Shaping a nanobody against ferrous iron transport protein A

A surface that mixes nonpolar and charged groups poses a double problem: a binder must cover the former without stranding the latter away from water or a partner. Ferrous iron transport protein A from Planctomycetota offers such a site, with phenylalanines and prolines lying among glutamates and an arginine.

The target sequence, possibly one domain of the protein, is: MLTLDQLRPGEVGEIFRIEGCDGISCRLREMGFVPGEAVRFLSKAPLGDPLSCLIQGSRIALRGSEARRVFLAPPGGSTQPSLSGAASGFPEPSGRCGSGCQQMGR

The starting nanobody is: QVQLVESGGGLVQAGGSLRLSCAASGFTFSNSIVAWFRRAPGKEREFVAAIFWRSGNTFYTDSVKGRFTISRDHAKNTVSLQMNSLRPEDTAVYYCATFDKASYEYYWGQGTRVTVSA

Predicted structure:
């Protein structure tokens, strides 16, 4: 599975899902990292942390651990997605995370 | 409210084809990801295929690659899954799903049954 930290400078990825149901995942969503949205990787510090990217017109810096939560469709034309697990990409109909993320980022 | 309606399921013999359709009401697919999942009897729901509405970028689970094609229709606001060279192991209830950014919720259709007989 491709994650945001695996893009190269200038590449655009399209967000497939955000892993996790906690404060970090809520913050990512509040910054605009949601399924269906495009993100452009801009640069990465020499040690791979932090990363700079463009999302919804804003320049955002992420830690490597945060970027690894952002799952992307592969960049066009080369890598076939490898999907293990039946639930990748969408949560179960129960919808537990949606309720838990509201009000967290006041 | 946002609703997804699947259609096109049915009974077909192995080697045959079906075309599933997913229509949205209550929103447009703009900037959406739309995916097909399936649940076979006695198994967990598994991913089949997805398309990004804006870019048209697609991806598939390995077992259907080369046989299934997901596509979008901007004019009809629908997503389709063309299923060719069907096998008995493709027998499942197929679900359309999408993420709605306005509500921060995933929406699922009711499912359409596909049965592939030997």
């Amino acid at each position: 599975m491709l994650t945001l930290d695996q893009l190269r400078p200038g590449e655009v990825g399209e967000i497939f899902r955000i892993e996790g149901c906690d404060g970090i995942s809520c913050r990512l969503r509040e910054m605009g990292f949601v399924p269906g949205e495009a993100v452009r990787f801009l640069s990465k510090a020499p040690l791979g942390d932090p990363l700079s990217c463009l999302i919804q017109g804003s320049r955002i810096a992420l830690r490597g651990s945060e970027a690894r939560r952002v799952f992307l469709a592969p960049p066009g034309g080369s890598t076939q997605p490898s999907l293990s697990g039946a639930a990748s990409g969408f949560p179960e109909p129960s919808g537990r995370c949606g309720s838990g993320c509201q009000q967290m980022g006041r | 409210q946002v609703q997804l309606v699947e259609s096109g399921g049915g009974l077909v013999q192995a080697g045959g084809s079906l075309r599933l359709s997913c229509a949205a009401s209550g929103f447009t697919f703009s900037n959406s990801i739309v995916a097909w999942f399936r649940r076979a009897p006695g198994k967990e729901r598994e991913f089949v295929a997805a398309i990004f509405w804006r870019s048209g970028n697609t991806f598939y689970t390995d077992s259907v690659k080369g046989r299934f094609t997901i596509s979008r229709d901007h004019a009809k606001n629908t997503v389709s899954l063309q299923m060719n060279s069907l096998r008995p192991e493709d027998t499942a209830v197929y679900y359309c799903a999408t993420f709605d950014k306005a509500s921060y919720e995933y929406y699922w259709g009711q499912g359409t049954r596909v049965t592939v007989s030997a």

All structures and outcomes here come from computation, not from experiment.

The S55R variant is predicted to bind the target less well than the starting design. Binder S55, in CDR2, hydrogen-bonds to E14 on a target strand. Arginine might seem a natural partner for glutamate, but the variant cannot be placed reliably, and its side chain may be too long for this spot.

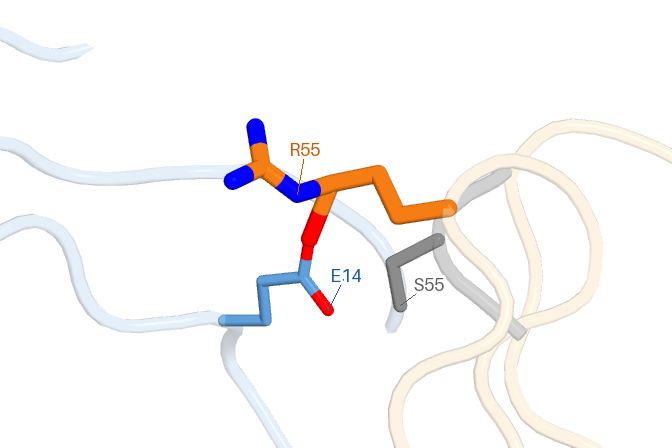
S55R beside target E14, with the old side chain gray, the new one orange and the target blue. The close-ups each come from a single predicted structure, whose polar contacts are dashed; a bond that most other predictions lack is treated as absent in the text.

With I33V and F99M together, predicted binding is down. Binder I33, in CDR1, rests against target F16, P35, G36 and F90, while F99, in CDR3, covers target V34 and P35. The new contacts are uncertain, and this step alone cannot separate the edits.

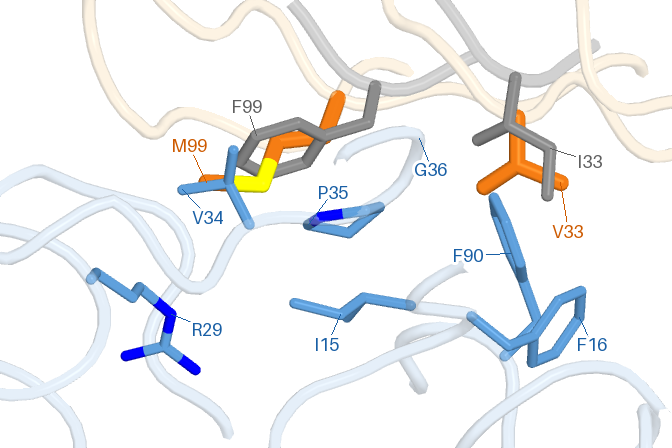
I33V and F99M among target F16, V34, P35 and F90.

Built from the starting design, the variant with I33V alone is the stronger predicted binder, and the edit is kept. Valine, one carbon smaller, gives up target G36 but retains F16, P35 and F90, and binder F37 now reaches target G89. The smaller group may let the surfaces settle together. By inference, F99M causes the previous loss.

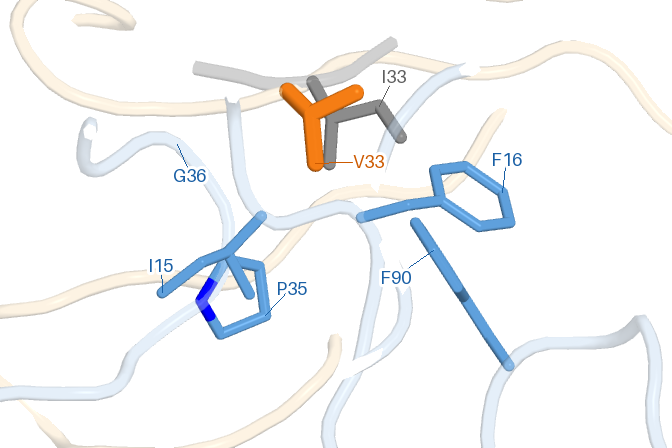
I33V near target F16, P35, G36 and F90.

For F99M with K101T, computed binding is far lower than for the best design so far. Binder K101, in CDR3, lies against target V34 and forms a salt bridge with E37. No dependable structure emerges, but the edits remove both that charge and the ring covering target V34 and P35.

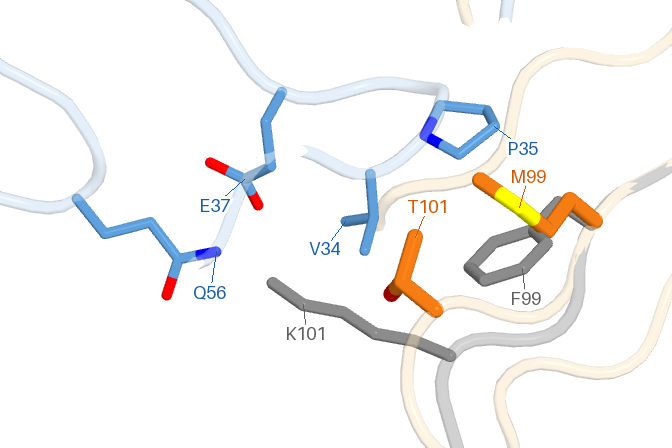
F99M and K101T, overlaid on the earlier pose, with target V34, P35 and E37.

The predicted effect of S55F with K101S, judged against the best design so far, is a large reduction in binding. Phenylalanine cannot replace the hydrogen bond to target E14, nor serine the salt bridge to target E37. Either loss could matter, and the variant's placement is unresolved.

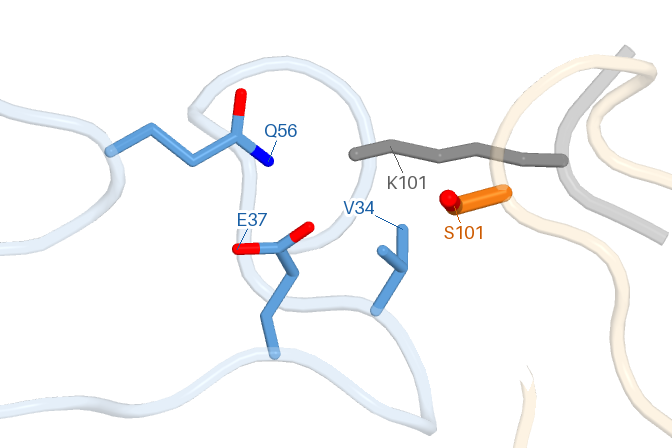
K101S, overlaid on the earlier pose, with target V34, E37 and Q56.

The K101M variant is modelled as a far worse binder than the best design so far. Methionine preserves contact with target V34 but loses the E37 salt bridge, and binder F59 parts from target P74. Since methionine approximates lysine's nonpolar stem, the charged tip is probably what counts, consistent with the threonine and serine variants.

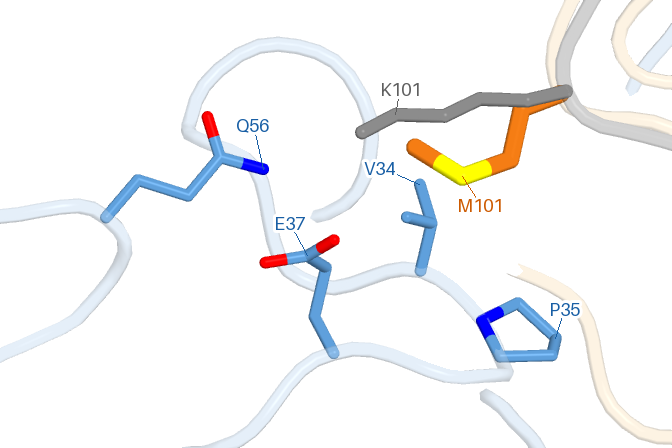
K101M beside target V34, E37 and Q56.

With N57R and Y104F, predicted binding is sharply down. Binder N57, in CDR2, hydrogen-bonds to target E14, and Y104, in CDR3, leans on target R29 and V34. The model gives no trustworthy arrangement for the variant, so the cost could lie in arginine's bulk, the missing hydroxyl or both.

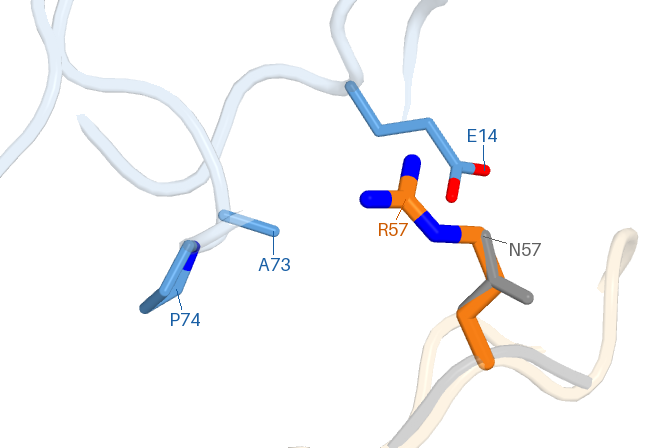
N57R, overlaid on the earlier pose, with target E14, A73 and P74.

Made from the best design so far, the N31H and A35W variant is expected to be much the weaker binder. In CDR1, N31 only grazes target P35 and G36, whereas A35 meets target F90. Tryptophan may overfill a space suited to a methyl group, though the new geometry is unknown and histidine may contribute.

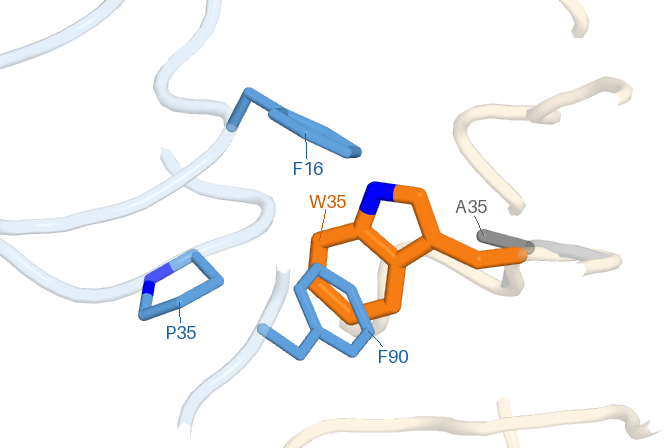
A35W, overlaid on the earlier pose, with target F16, P35 and F90.

For A35M with F52H, modelled binding is much lower. Binder F52, in CDR2, spreads across target E14, I15, F16, G36 and A73. Histidine offers a smaller, more polar ring, and methionine may crowd target F90. Without a reliable structure, both explanations remain inferences.

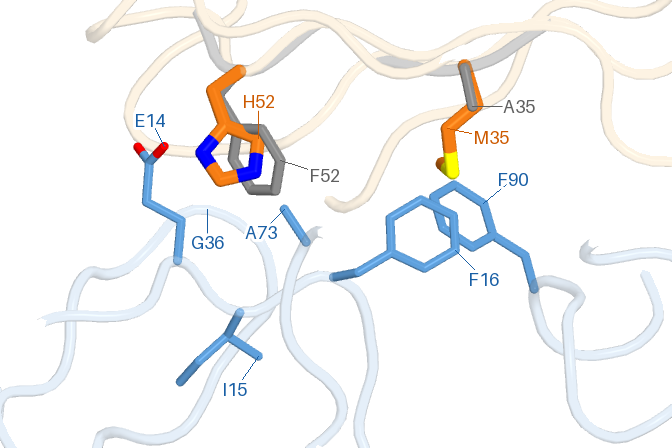
F52H and A35M, overlaid on the earlier pose, with target E14, I15, F16 and F90.

The computed effect of Y106L on binding is a reduction. Binder Y106, in CDR3, touches target P35, F90 and P91, and leucine keeps F90 and P91 but loses P35. A flat aromatic face stacks well on proline and probably spans these loops better than a shorter, branched chain.

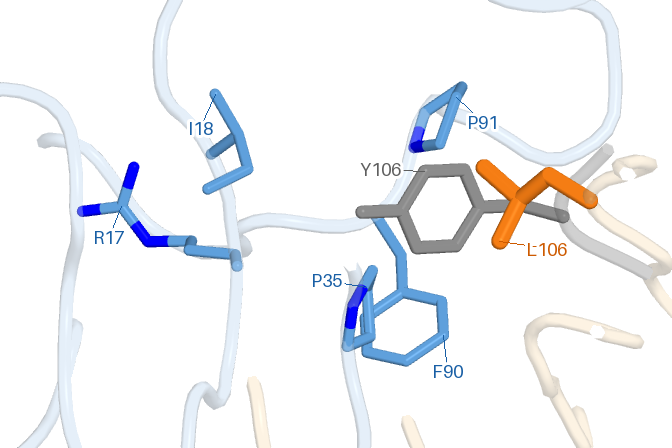
Y106L near target P35, F90 and P91.

The variant carrying N31R and S32N is predicted to bind better than the best design so far, and both edits carry forward. The original CDR1 residues merely brush target P35 and G36. R31 now lies along target E37 and forms a salt bridge with it, N32 still only skims G36, and binder V33 gains contact with that glycine. The new charge pair is a plausible reason, although neither edit is tested alone.

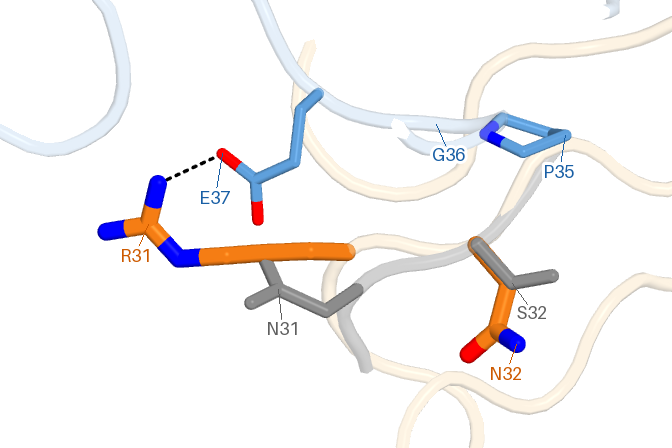
N31R and S32N beside target P35, G36 and E37.

With V33I and E105Q, computed binding is steeply down. Binder V33 fits against target F16, P35 and G36, while E105, in CDR3, has no persistent target contact. The variant cannot be positioned with confidence. Its decline agrees with the earlier preference for valine, but removing the charge may also act indirectly.

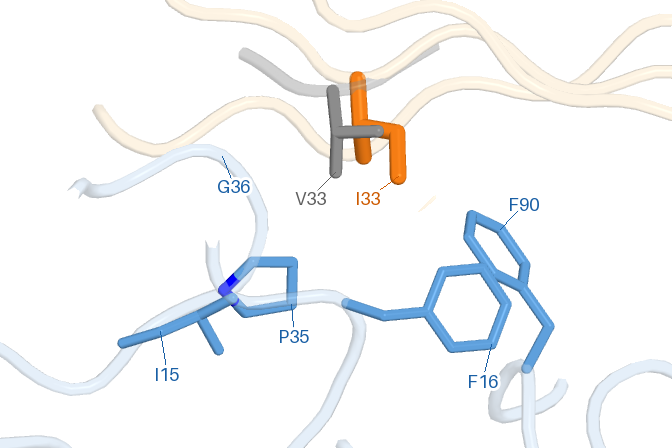
V33I among target F16, P35, G36 and F90.

Adding T58Q and Y104D to the best design so far gives the stronger predicted binder, and both edits stay. Where tyrosine simply rests against R29 on a target helix, aspartate forms a salt bridge. In CDR2, T58 lightly touches target G77 and S78, and Q58 only G77, while the backbone of nearby binder Y60 gains a hydrogen bond to target T79. Either new interaction could underlie the gain.

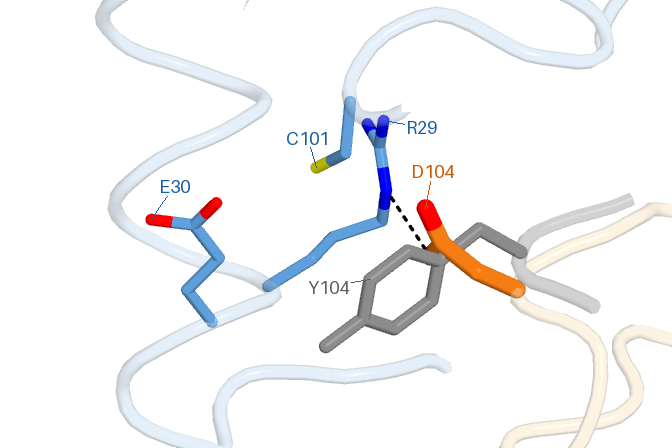
Y104D near target R29, E30 and C101.

For F52K with Y106T, predicted binding is far lower. The edits remove the binder ring covering target E14, I15, G36 and A73 and the ring against target P35, F90 and P91. No convincing arrangement results, and lost aromatic packing is a likely cause.

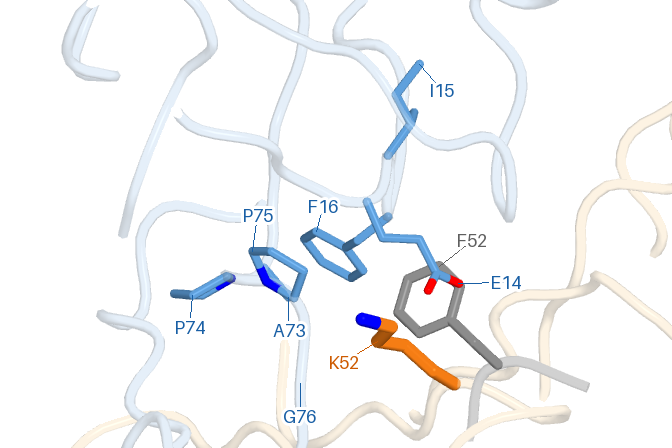
F52K beside target E14, I15, F16 and A73.

The modelled effect of A50M with S55K is a large reduction in binding. In CDR2, A50 sits at the edge of target F16, and S55 hydrogen-bonds to target E14. Both replacements are longer and may not fit, though their contacts cannot be established.

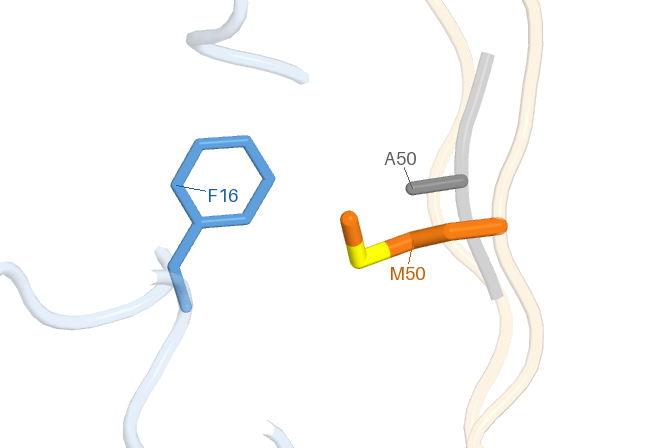
A50M beside target F16.

The D104W variant is predicted to be a far worse binder than the best design so far. Tryptophan lies against target R29 and E30, but the R29 salt bridge disappears, as does the bond from binder Y60 to target T79. Broad contact apparently cannot substitute for complementary charge here.

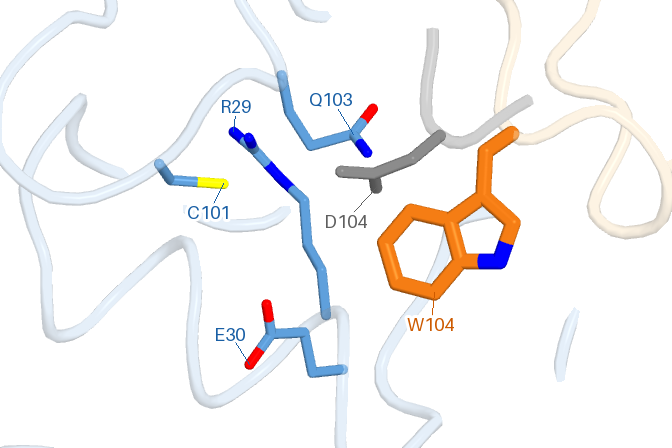
D104W near target R29, E30, C101 and Q103.

The best design overall carries N31R, S32N, I33V, T58Q and Y104D. Its predicted binding is far better than the start's, with moderate confidence in the modelled interface.

Its sequence is: QVQLVESGGGLVQAGGSLRLSCAASGFTFSRNVVAWFRRAPGKEREFVAAIFWRSGNQFYTDSVKGRFTISRDHAKNTVSLQMNSLRPEDTAVYYCATFDKASDEYYWGQGTRVTVSA

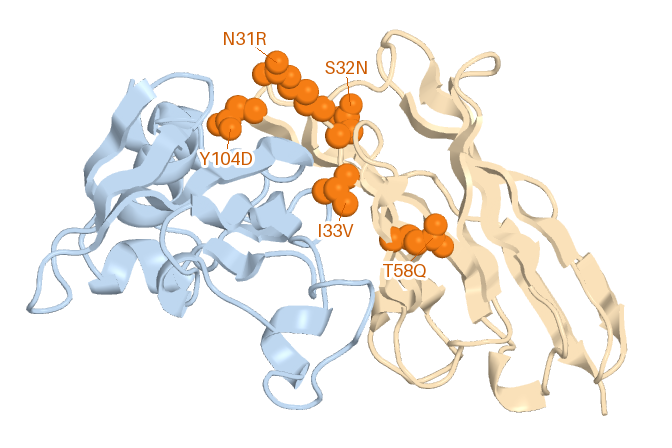
The final complex, with the target pale blue, the binder pale orange and side chains that differ from the start as orange spheres.

The predictions favor a closely fitted nonpolar center over target F16, P35 and F90. On the binder, this means valine at 33 and aromatic rings at 99 and 106. Alanine at 35 and phenylalanine at 52 also appear suitable, though their evidence comes only from paired edits. Framework residues take part too, untested by any edit: binder F37 and W108 meet target F90, and binder R39 and R45 pair with target E92.

Around that center, the predictions favor matched polar partners: binder R31 with target E37, D104 with target R29, and the short S55 and N57 with target E14. Lysine is preferred at binder 101, although in the final model it hydrogen-bonds to target Q56 instead of pairing with E37. The changes to avoid are neutral residues at 101, tryptophan at 104, long or bulky side chains at 55, loss of the central rings and, probably, added bulk at 35.